The target was the ferri-bacillibactin esterase BesA from Hypocreales.

Target sequence: MLSVAACHSSMLRCLTRARPSLSLSLSPPRSLIHLPPKHRTMATEHSHGHARVPNTLEWLAKTKRGDYLVQVAWPLCWGEDRVAAQDEKVNLVYLVDGNAYFFTAVDVSRRLEYLNSTRTVIVGIGYPPSKYVYDFRRGPDLTPFADEYDMPLDRHGKPRTDISFGEAEQFLDWMKTDVMPYVENELFPKANLHTGRKALFGHSYGGIFALNTMFTEPELFNSFLIASPVIWWNKDFLIRKPEKTFLARDKPVDPPFSLALTWGTGKSELEREPQETDEEWWKRQNCAEHDEMREAAQTLASRLEKSPSVKKIWTREFAGEDHGSVAVTGLQQSLMQFILGKI

Starting minibinder sequence: MKEPVMTAPFNDVNGKDVRKRVIKVYQLGPKKFEMELYDKNGKLLAKVEINGRLSLKNFIEAVREVYEKAGLPLSEETLKELINLYRRTMMDYI

The two are predicted to dock like this:
Amino acid sequence: MLSVAACHSSMLRCLTRARPSLSLSLSPPRSLIHLPPKHRTMATEHSHGHARVPNTLEWLAKTKRGDYLVQVAWPLCWGEDRVAAQDEKVNLVYLVDGNAYFFTAVDVSRRLEYLNSTRTVIVGIGYPPSKYVYDFRRGPDLTPFADEYDMPLDRHGKPRTDISFGEAEQFLDWMKTDVMPYVENELFPKANLHTGRKALFGHSYGGIFALNTMFTEPELFNSFLIASPVIWWNKDFLIRKPEKTFLARDKPVDPPFSLALTWGTGKSELEREPQETDEEWWKRQNCAEHDEMREAAQTLASRLEKSPSVKKIWTREFAGEDHGSVAVTGLQQSLMQFILGKI
Amino acid sequence: MKEPVMTAPFNDVNGKDVRKRVIKVYQLGPKKFEMELYDKNGKLLAKVEINGRLSLKNFIEAVREVYEKAGLPLSEETLKELINLYRRTMMDYI
Repeated sequence: MLSVAACHSSMLRCLTRARPSLSLSLSPPRSLIHLPPKHRTMATEHSHGHARVPNTLEWLAKTKRGDYLVQVAWPLCWGEDRVAAQDEKVNLVYLVDGNAYFFTAVDVSRRLEYLNSTRTVIVGIGYPPSKYVYDFRRGPDLTPFADEYDMPLDRHGKPRTDISFGEAEQFLDWMKTDVMPYVENELFPKANLHTGRKALFGHSYGGIFALNTMFTEPELFNSFLIASPVIWWNKDFLIRKPEKTFLARDKPVDPPFSLALTWGTGKSELEREPQETDEEWWKRQNCAEHDEMREAAQTLASRLEKSPSVKKIWTREFAGEDHGSVAVTGLQQSLMQFILGKI
Repeated sequence: MKEPVMTAPFNDVNGKDVRKRVIKVYQLGPKKFEMELYDKNGKLLAKVEINGRLSLKNFIEAVREVYEKAGLPLSEETLKELINLYRRTMMDYI
């Protein structure tokens, strides 16, 4: 089977906050500036390369469970050598589905660095690049072990055999013992990330992972940022097992964590048909909208508000966003809540 | 021959009355579908059109309509099971 290393989509960053302008107090001698001679091109060329995002790095992590792509971004004001200023308050955000969400998070963090003087490290955890932004290995990685699975069905009503679940504990263990210590203790001199504020973001199946982590290892993060989680997965497994155990704990989480929980109302699919009368069109527009995500999310938040382990729950419903599109609006808004210290 | 985008054999539960039925959904066009309700023997009981995407909202509406057209009671238990079958069939794994 051929492995295809797909190119990342281009990201155009035309405007970044410039580093503080250095006032050149003098014109250094040419011998102190190692400038090459002027190069004259014979013709205009459209040479291509991958779009560059400054103050980022990535590595391909080879594990016994397969390869992962880890992507890291840090504040522009630290420069490329990753050195924080003394006594800076630094936020740290881990994202599952890094292939889909890393660059959105970077853009948000850079705007907030510029506008609000915040400092944030973003870590995206994903898979080797391919033409599929959502890798099939996310099934087992993002879902907890269960004795039985309510398997997805093919179009003929038969259980799908190309999907599996149940390795979230191993995936989290790898994050805890490899990625997180490396990022928090080694990559950023003087940033003290291991003692700072940490968040985990997940959307959809990544929301299953984030909720399961919140219920089973809540001490790993100060905040959980969760967009459109599949709360009903496997006949409400998360509610029946890890939530129940979490709510029954004798000792509250200390310090308590915060939760940002976001969802969409669904996009309008309604376009007026050419033959519809005004009355028929009005009737379709005024049908009660059914929003199963809203009810699941609101009742989850209501149950968690009672727990002494939970410091704050911030919820937001986004009109016009569906299950997929709300990932971006949810990520943007929950990152603002976290980075600005509101959760 | 056209193939369904969804096939859902299910137990139609109404109190103690349990009957095996099948719902099939076919795509007729980019934003046009047809839901067909069958008994256990493959007899068509009713069918309805879905105008728009095959969203959960439109699926639920079609279930209610096809049951009304068939003259059959639709319990909340059966509707919940059909919603579960829709999610297991139609939801993306993102």

All structures and binding changes described here were computational predictions, not measurements.

The first variant, Leu85→Phe with Ile94→Arg, was predicted to impair binding. The binder's C-terminal Ile94 had rested against target Tyr134, His203 and His323. In a shifted pose, arginine lost this packing and a backbone hydrogen bond to target Tyr205, which may have outweighed the closer fit of Phe85, in helix 2, against target Leu153.

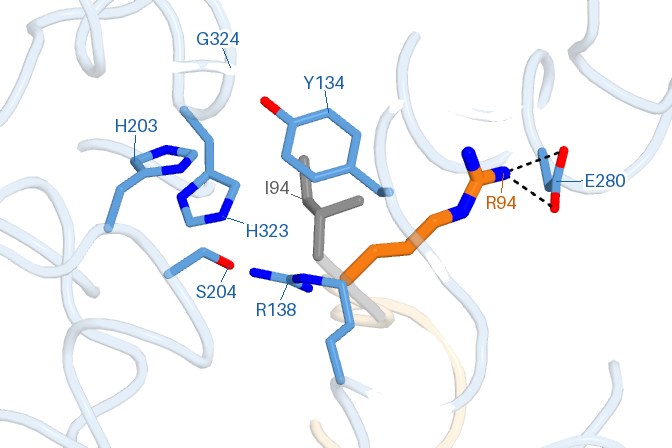
Ile94→Arg near target Tyr134, Arg138 and His323, with the old side chain gray, the new one orange and target residues blue. Dashes in these pictures mark polar contacts in a single prediction; the text follows the consensus of the predictions, so the two can differ.

Thr89→Ile with Ile94→Val also weakened predicted binding relative to the starting design. Ile89, in helix 2, gained packing against target Leu153 and Arg155, but the shorter valine gave up the terminal packing and the backbone hydrogen bonds to target Arg138, Ser204 and Tyr205. A loosened terminus was the likely cost.

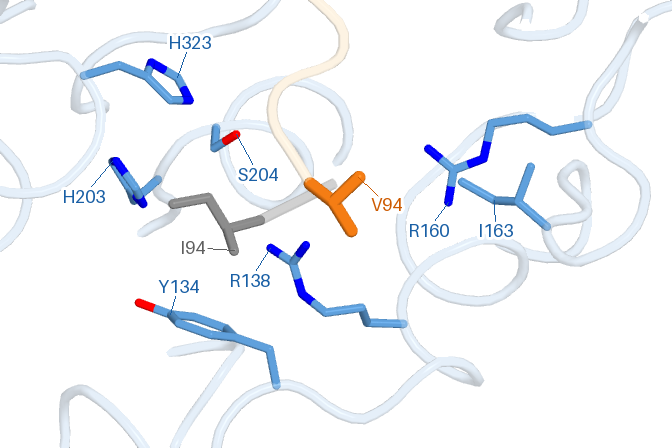
Ile94→Val near target Arg138, Ser204 and His323.

Met90→Leu with Ile94→Lys was predicted to improve binding, and this variant became the parent. Met90, in helix 2, had lacked a stable partner, whereas leucine made a hydrophobic contact with target Cys287. Lys94 preserved the terminal backbone hydrogen bonds despite lying near the like-charged target Arg160. The pose shifted, adding a backbone hydrogen bond between binder Leu54 and target Asn286. Neither substitution could be credited alone.

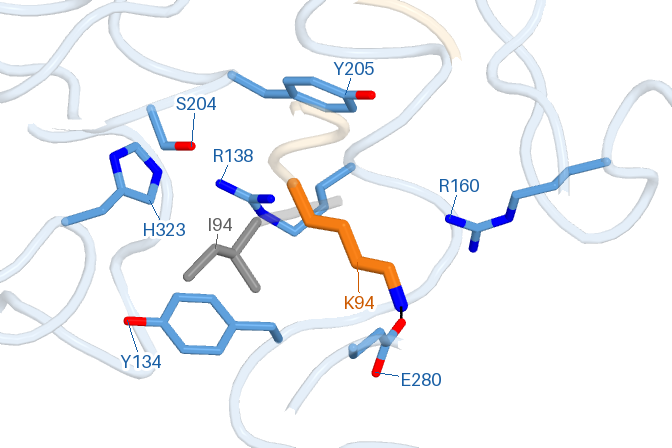
Ile94→Lys near target Arg138, Arg160, Ser204 and Tyr205.

Predicted binding fell sharply with Arg53→His and Asn84→Phe. The binder's loop residue Arg53 had only skirted target residues 285–288, while Asn84, in helix 2, had hydrogen-bonded to target Asp150 and lain against Lys235. Phenylalanine cannot supply that bond, although the variant could not be placed reliably enough to establish the cause.

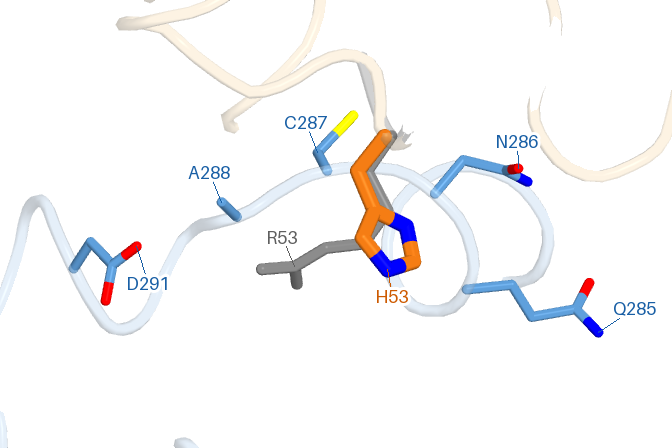
Arg53→His, overlaid on the parent's pose, near target Gln285, Asn286 and Ala288.

Glu81→Arg with Leu90→Ile, both in helix 2, impaired modelled binding. The charge reversal removed a salt bridge to target Lys235, and isoleucine lost leucine's contact with target Cys287, perhaps because it branches closer to the backbone. Either loss could have contributed.

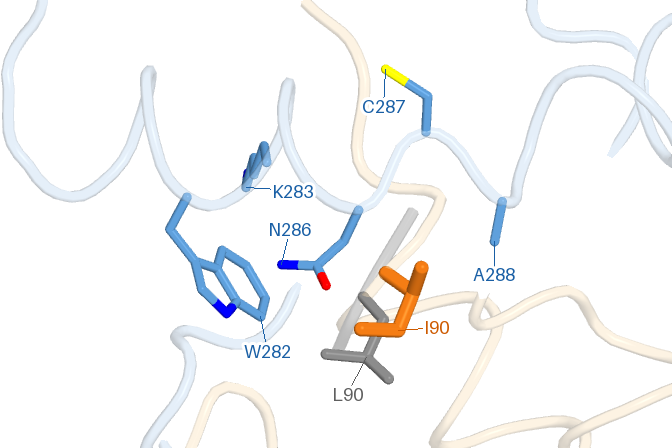
Leu90→Ile near target Trp282, Lys283 and Cys287.

Combining Asn84→Gln with Thr89→Leu was predicted to impair binding severely. In the parent, Asn84 had hydrogen-bonded to target Asp150, and the backbone of Thr89 to target Lys283. The larger side chains may have disturbed this spacing, but no dependable complex emerged to show it.

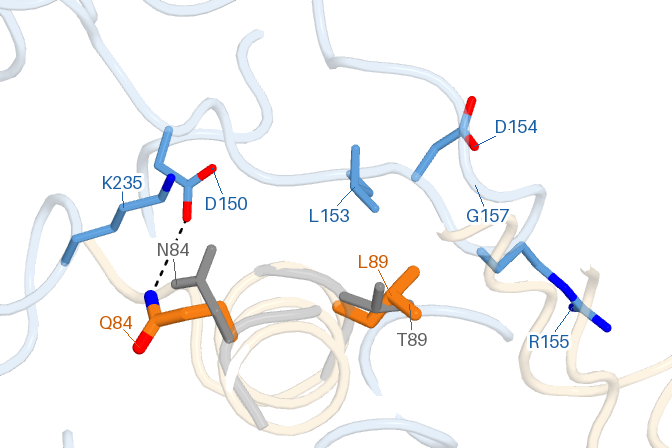
Asn84→Gln and Thr89→Leu near target Asp150, Leu153 and Lys235.

Arg53→Met with Met91→Lys likewise caused a large predicted loss of binding. Arg53 had been marginal, but Met91, in the binder's C-terminal loop, had nestled against target Trp232 and Glu292. Placing a charge there may have been costly, although the variant's binding geometry remained unresolved.

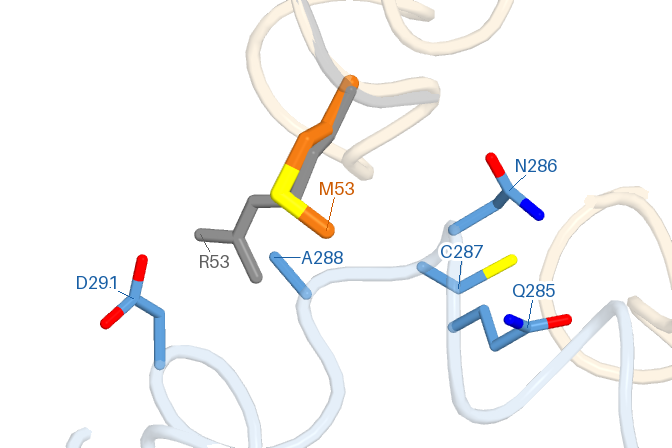
Arg53→Met, overlaid on the parent's pose, near target Asn286, Cys287 and Ala288.

Binding was predicted to weaken with Gln27→Glu and Leu56→Gln. Gln56, in helix 1, formed a hydrogen bond to target Glu292, which leucine had only brushed. However, Glu27, in strand 2, lost glutamine's hydrogen bond and packing with target Trp282, and binder Phe33 also left that ring. This aromatic patch may prefer a neutral neighbor.

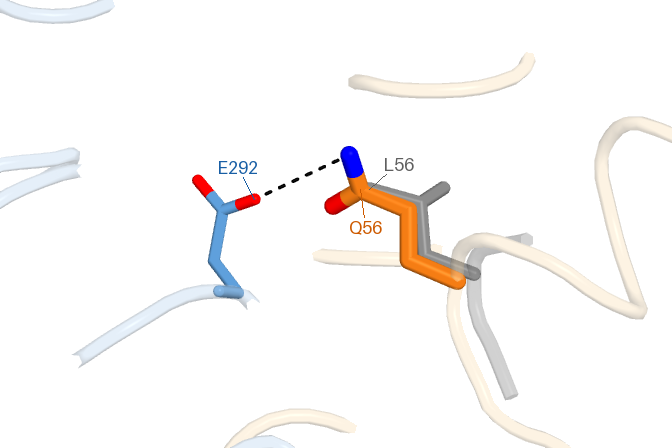
Leu56→Gln beside target Glu292.

Phe33→Val with Arg88→Lys greatly impaired predicted binding. Phe33, in strand 3, had leaned on target Trp282 and Asn286, which the smaller valine no longer reached. Lys88, in helix 2, formed a salt bridge with target Asp150 but lost arginine's hydrogen bond to the backbone of target Met151. Binder Gln27, Leu54 and Leu90 also lost contacts, suggesting a wider loosening around target residues 282–287.

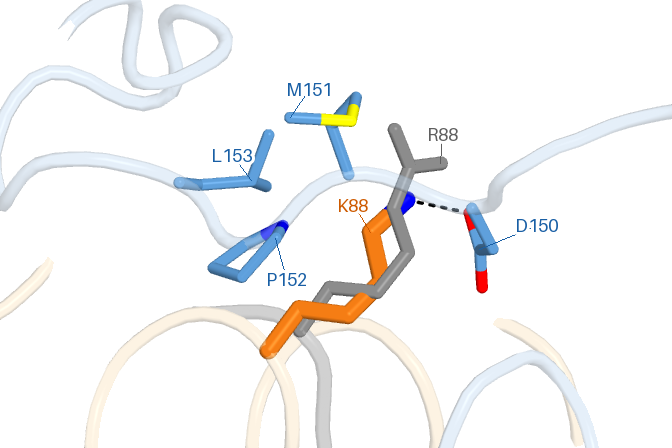
Arg88→Lys beside target Asp150, Met151, Pro152 and Leu153.

A steep decline in modelled binding followed the loop substitutions Pro4→Ser and Leu54→Val. Position 4 remained at the fringe of target Arg155, whereas position 54 lost its backbone hydrogen bond to target Asn286 as the pose shifted. The β-branched valine may have disfavored the loop conformation needed for that bond.

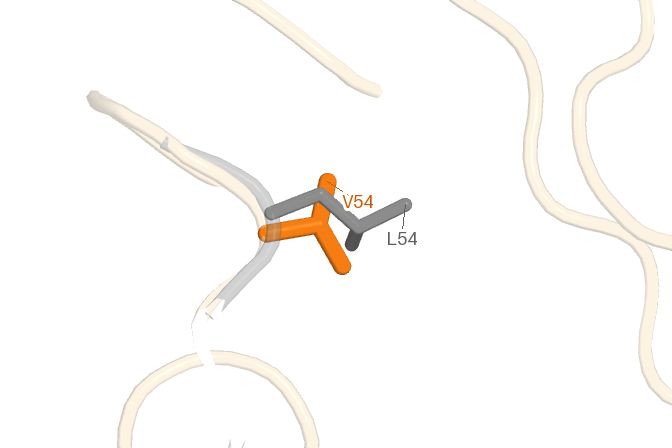
Leu54→Val, with the parent overlaid on the new pose and no target residue near enough to draw.

Met91→Leu with Tyr93→Arg was predicted to impair binding. Leu91 retained methionine's partners and added target Glu289. In the same loop, Arg93 gained a salt bridge to that glutamate but surrendered tyrosine's packing against target Val230, Trp232 and Met293. The ion pair apparently did not compensate for the lost hydrophobic contact.

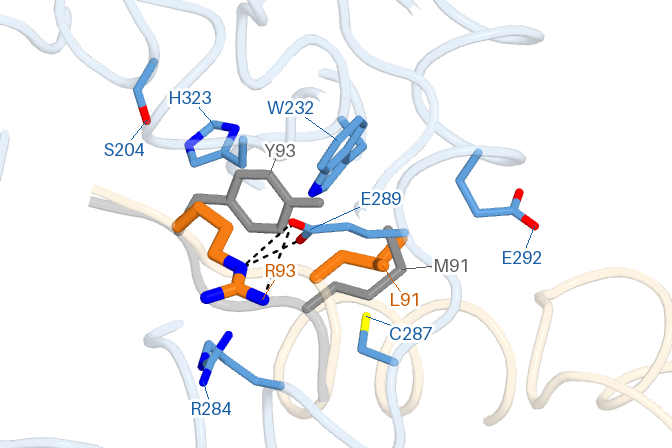
Met91→Leu and Tyr93→Arg near target Trp232, Glu289 and His323.

With Glu81→Tyr and Arg87→Lys, predicted binding deteriorated markedly. Both helix 2 residues had made salt bridges, Glu81 to target Lys235 and Arg87 to target Asp236 and Glu292. Tyrosine lacks the negative charge, and lysine spans separate carboxylates less readily than arginine. These explanations remained tentative because the variant had no reliable placement.

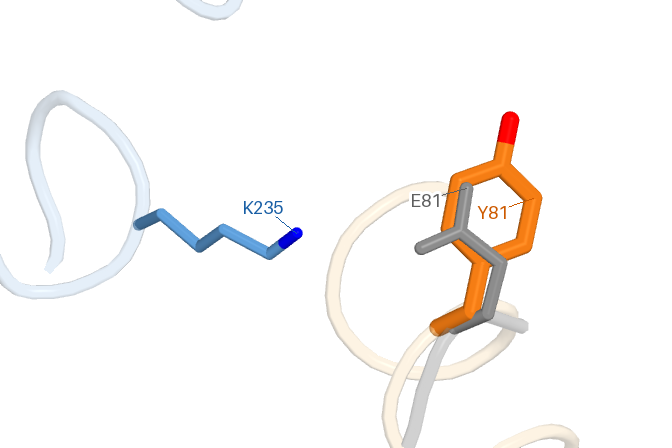
Glu81→Tyr, overlaid on the parent's pose, near target Lys235.

Pro9→Tyr with Ser55→Thr improved predicted binding, and both substitutions were carried forward. Tyr9, in strand 1, came into light contact with target His156 and Gly157, while the loop residue Thr55 grazed target Ala288 and Glu289 as well as Asn286. Such faint contacts explained little. The benefit may have been indirect, since hydrogen bonds appeared between binder Thr7 and target Arg155 and between the binder's Met91 backbone and target Trp232.

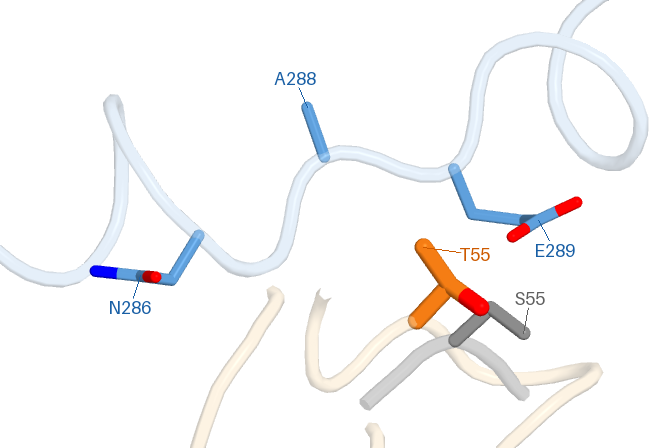
Ser55→Thr near target Asn286, Ala288 and Glu289.

Tyr9→Asn with Leu90→Met left predicted binding essentially unchanged, so the parent was retained. Asn9 was as peripheral as tyrosine, and methionine matched leucine's packing against target Trp282 and Cys287. Neither Tyr9 nor Leu90 therefore seemed specifically required in this background.

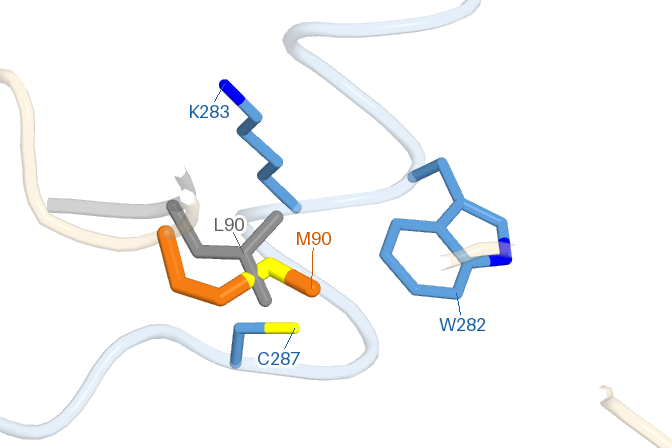
Leu90→Met near target Trp282, Lys283 and Cys287.

Modelled binding declined with Tyr93→Asn and Lys94→Tyr. Asn93 still touched target His323 and gained a backbone hydrogen bond to Ser204, but lost tyrosine's contacts with target Trp232 and Glu289. Tyr94 forfeited the backbone hydrogen bonds to target Arg138, Ser204 and Tyr205, again suggesting that terminal anchoring mattered.

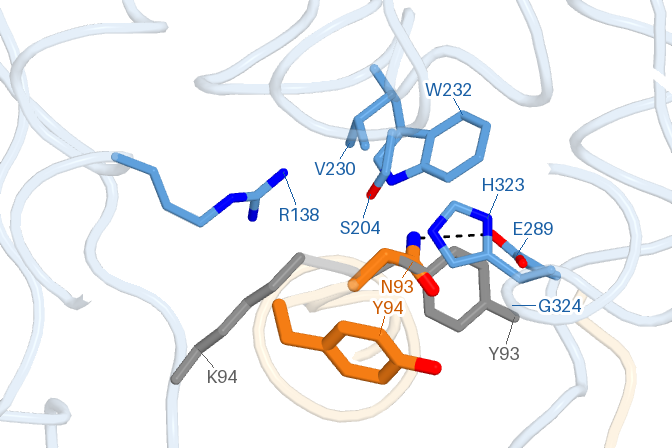
Tyr93→Asn and Lys94→Tyr near target Arg138, Ser204, Trp232 and His323.

Met6→Gln with Leu56→His was predicted to impair binding strongly. Position 6, in strand 1, still scarcely met target Arg155, while histidine pressed more closely than leucine against target Glu292. The pose shifted, and binder Met91 and Asp92 lost contacts, so accommodating the ring may have displaced the C-terminal loop.

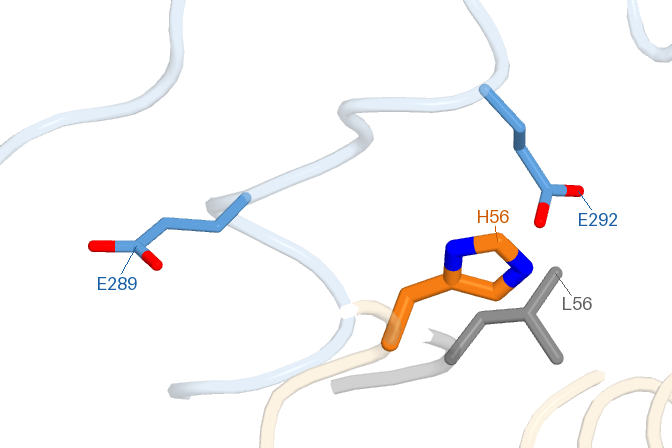
Leu56→His near target Glu289 and Glu292.

Val5→Asn with Tyr38→Phe was predicted to improve binding, and both were kept. Asn5, in strand 1, lay against target Trp282 as valine had, and position 38, in strand 3, had no lasting target contact in either form. Binder Glu3 gained a backbone hydrogen bond to target Arg155, and binder Leu54 settled against target Cys287, but the substituted residues' own contacts did not explain the gain.

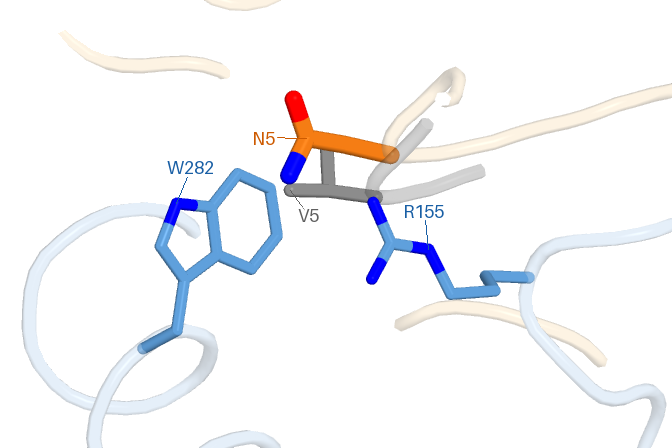
Val5→Asn near target Arg155 and Trp282.

This variant was the best overall, with predicted binding far better than that of the starting design. It carried Val5→Asn, Pro9→Tyr, Tyr38→Phe, Ser55→Thr, Met90→Leu and Ile94→Lys.

Final sequence: MKEPNMTAYFNDVNGKDVRKRVIKVYQLGPKKFEMELFDKNGKLLAKVEINGRLTLKNFIEAVREVYEKAGLPLSEETLKELINLYRRTLMDYK

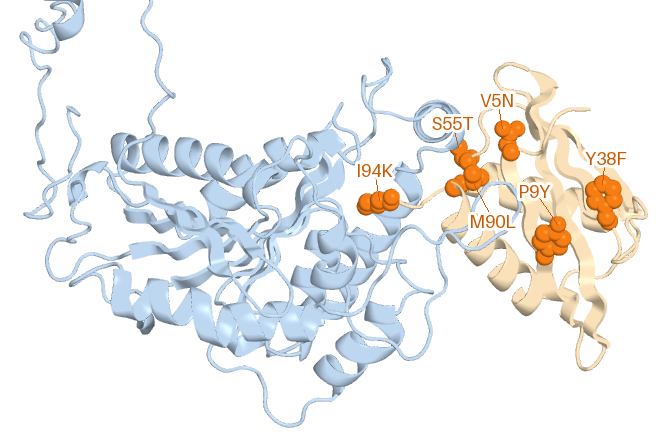
The final complex, with the target pale blue, the binder pale orange and side chains that differ from the start as orange spheres.

Because substitutions came in pairs, preferences at single positions remained inferences. Along binder helix 2, the predictions favored an acidic residue at 81 for target Lys235, a short amide at 84 for target Asp150, arginine at 87 for target Asp236 and Glu292, and arginine at 88 for the backbone of target Met151. Leucine or methionine at 90 suited target Cys287. In the binder's C-terminal loop, they favored a nonpolar residue at 91 and an aromatic one at 93 against target Trp232, together with a residue at 94, such as lysine or isoleucine, that preserved the backbone bonds to target Arg138, Ser204 and Tyr205. Around target Trp282 and Asn286, they favored the binder's neutral Gln27, aromatic Phe33 and backbone-bonded Leu54.

The predictions disfavored variants with β-branching at binder positions 54 or 90, larger residues at 84, or glutamine or histidine at 56. They also argued against accepting a new salt bridge or hydrogen bond at the expense of packing against the target's tryptophans.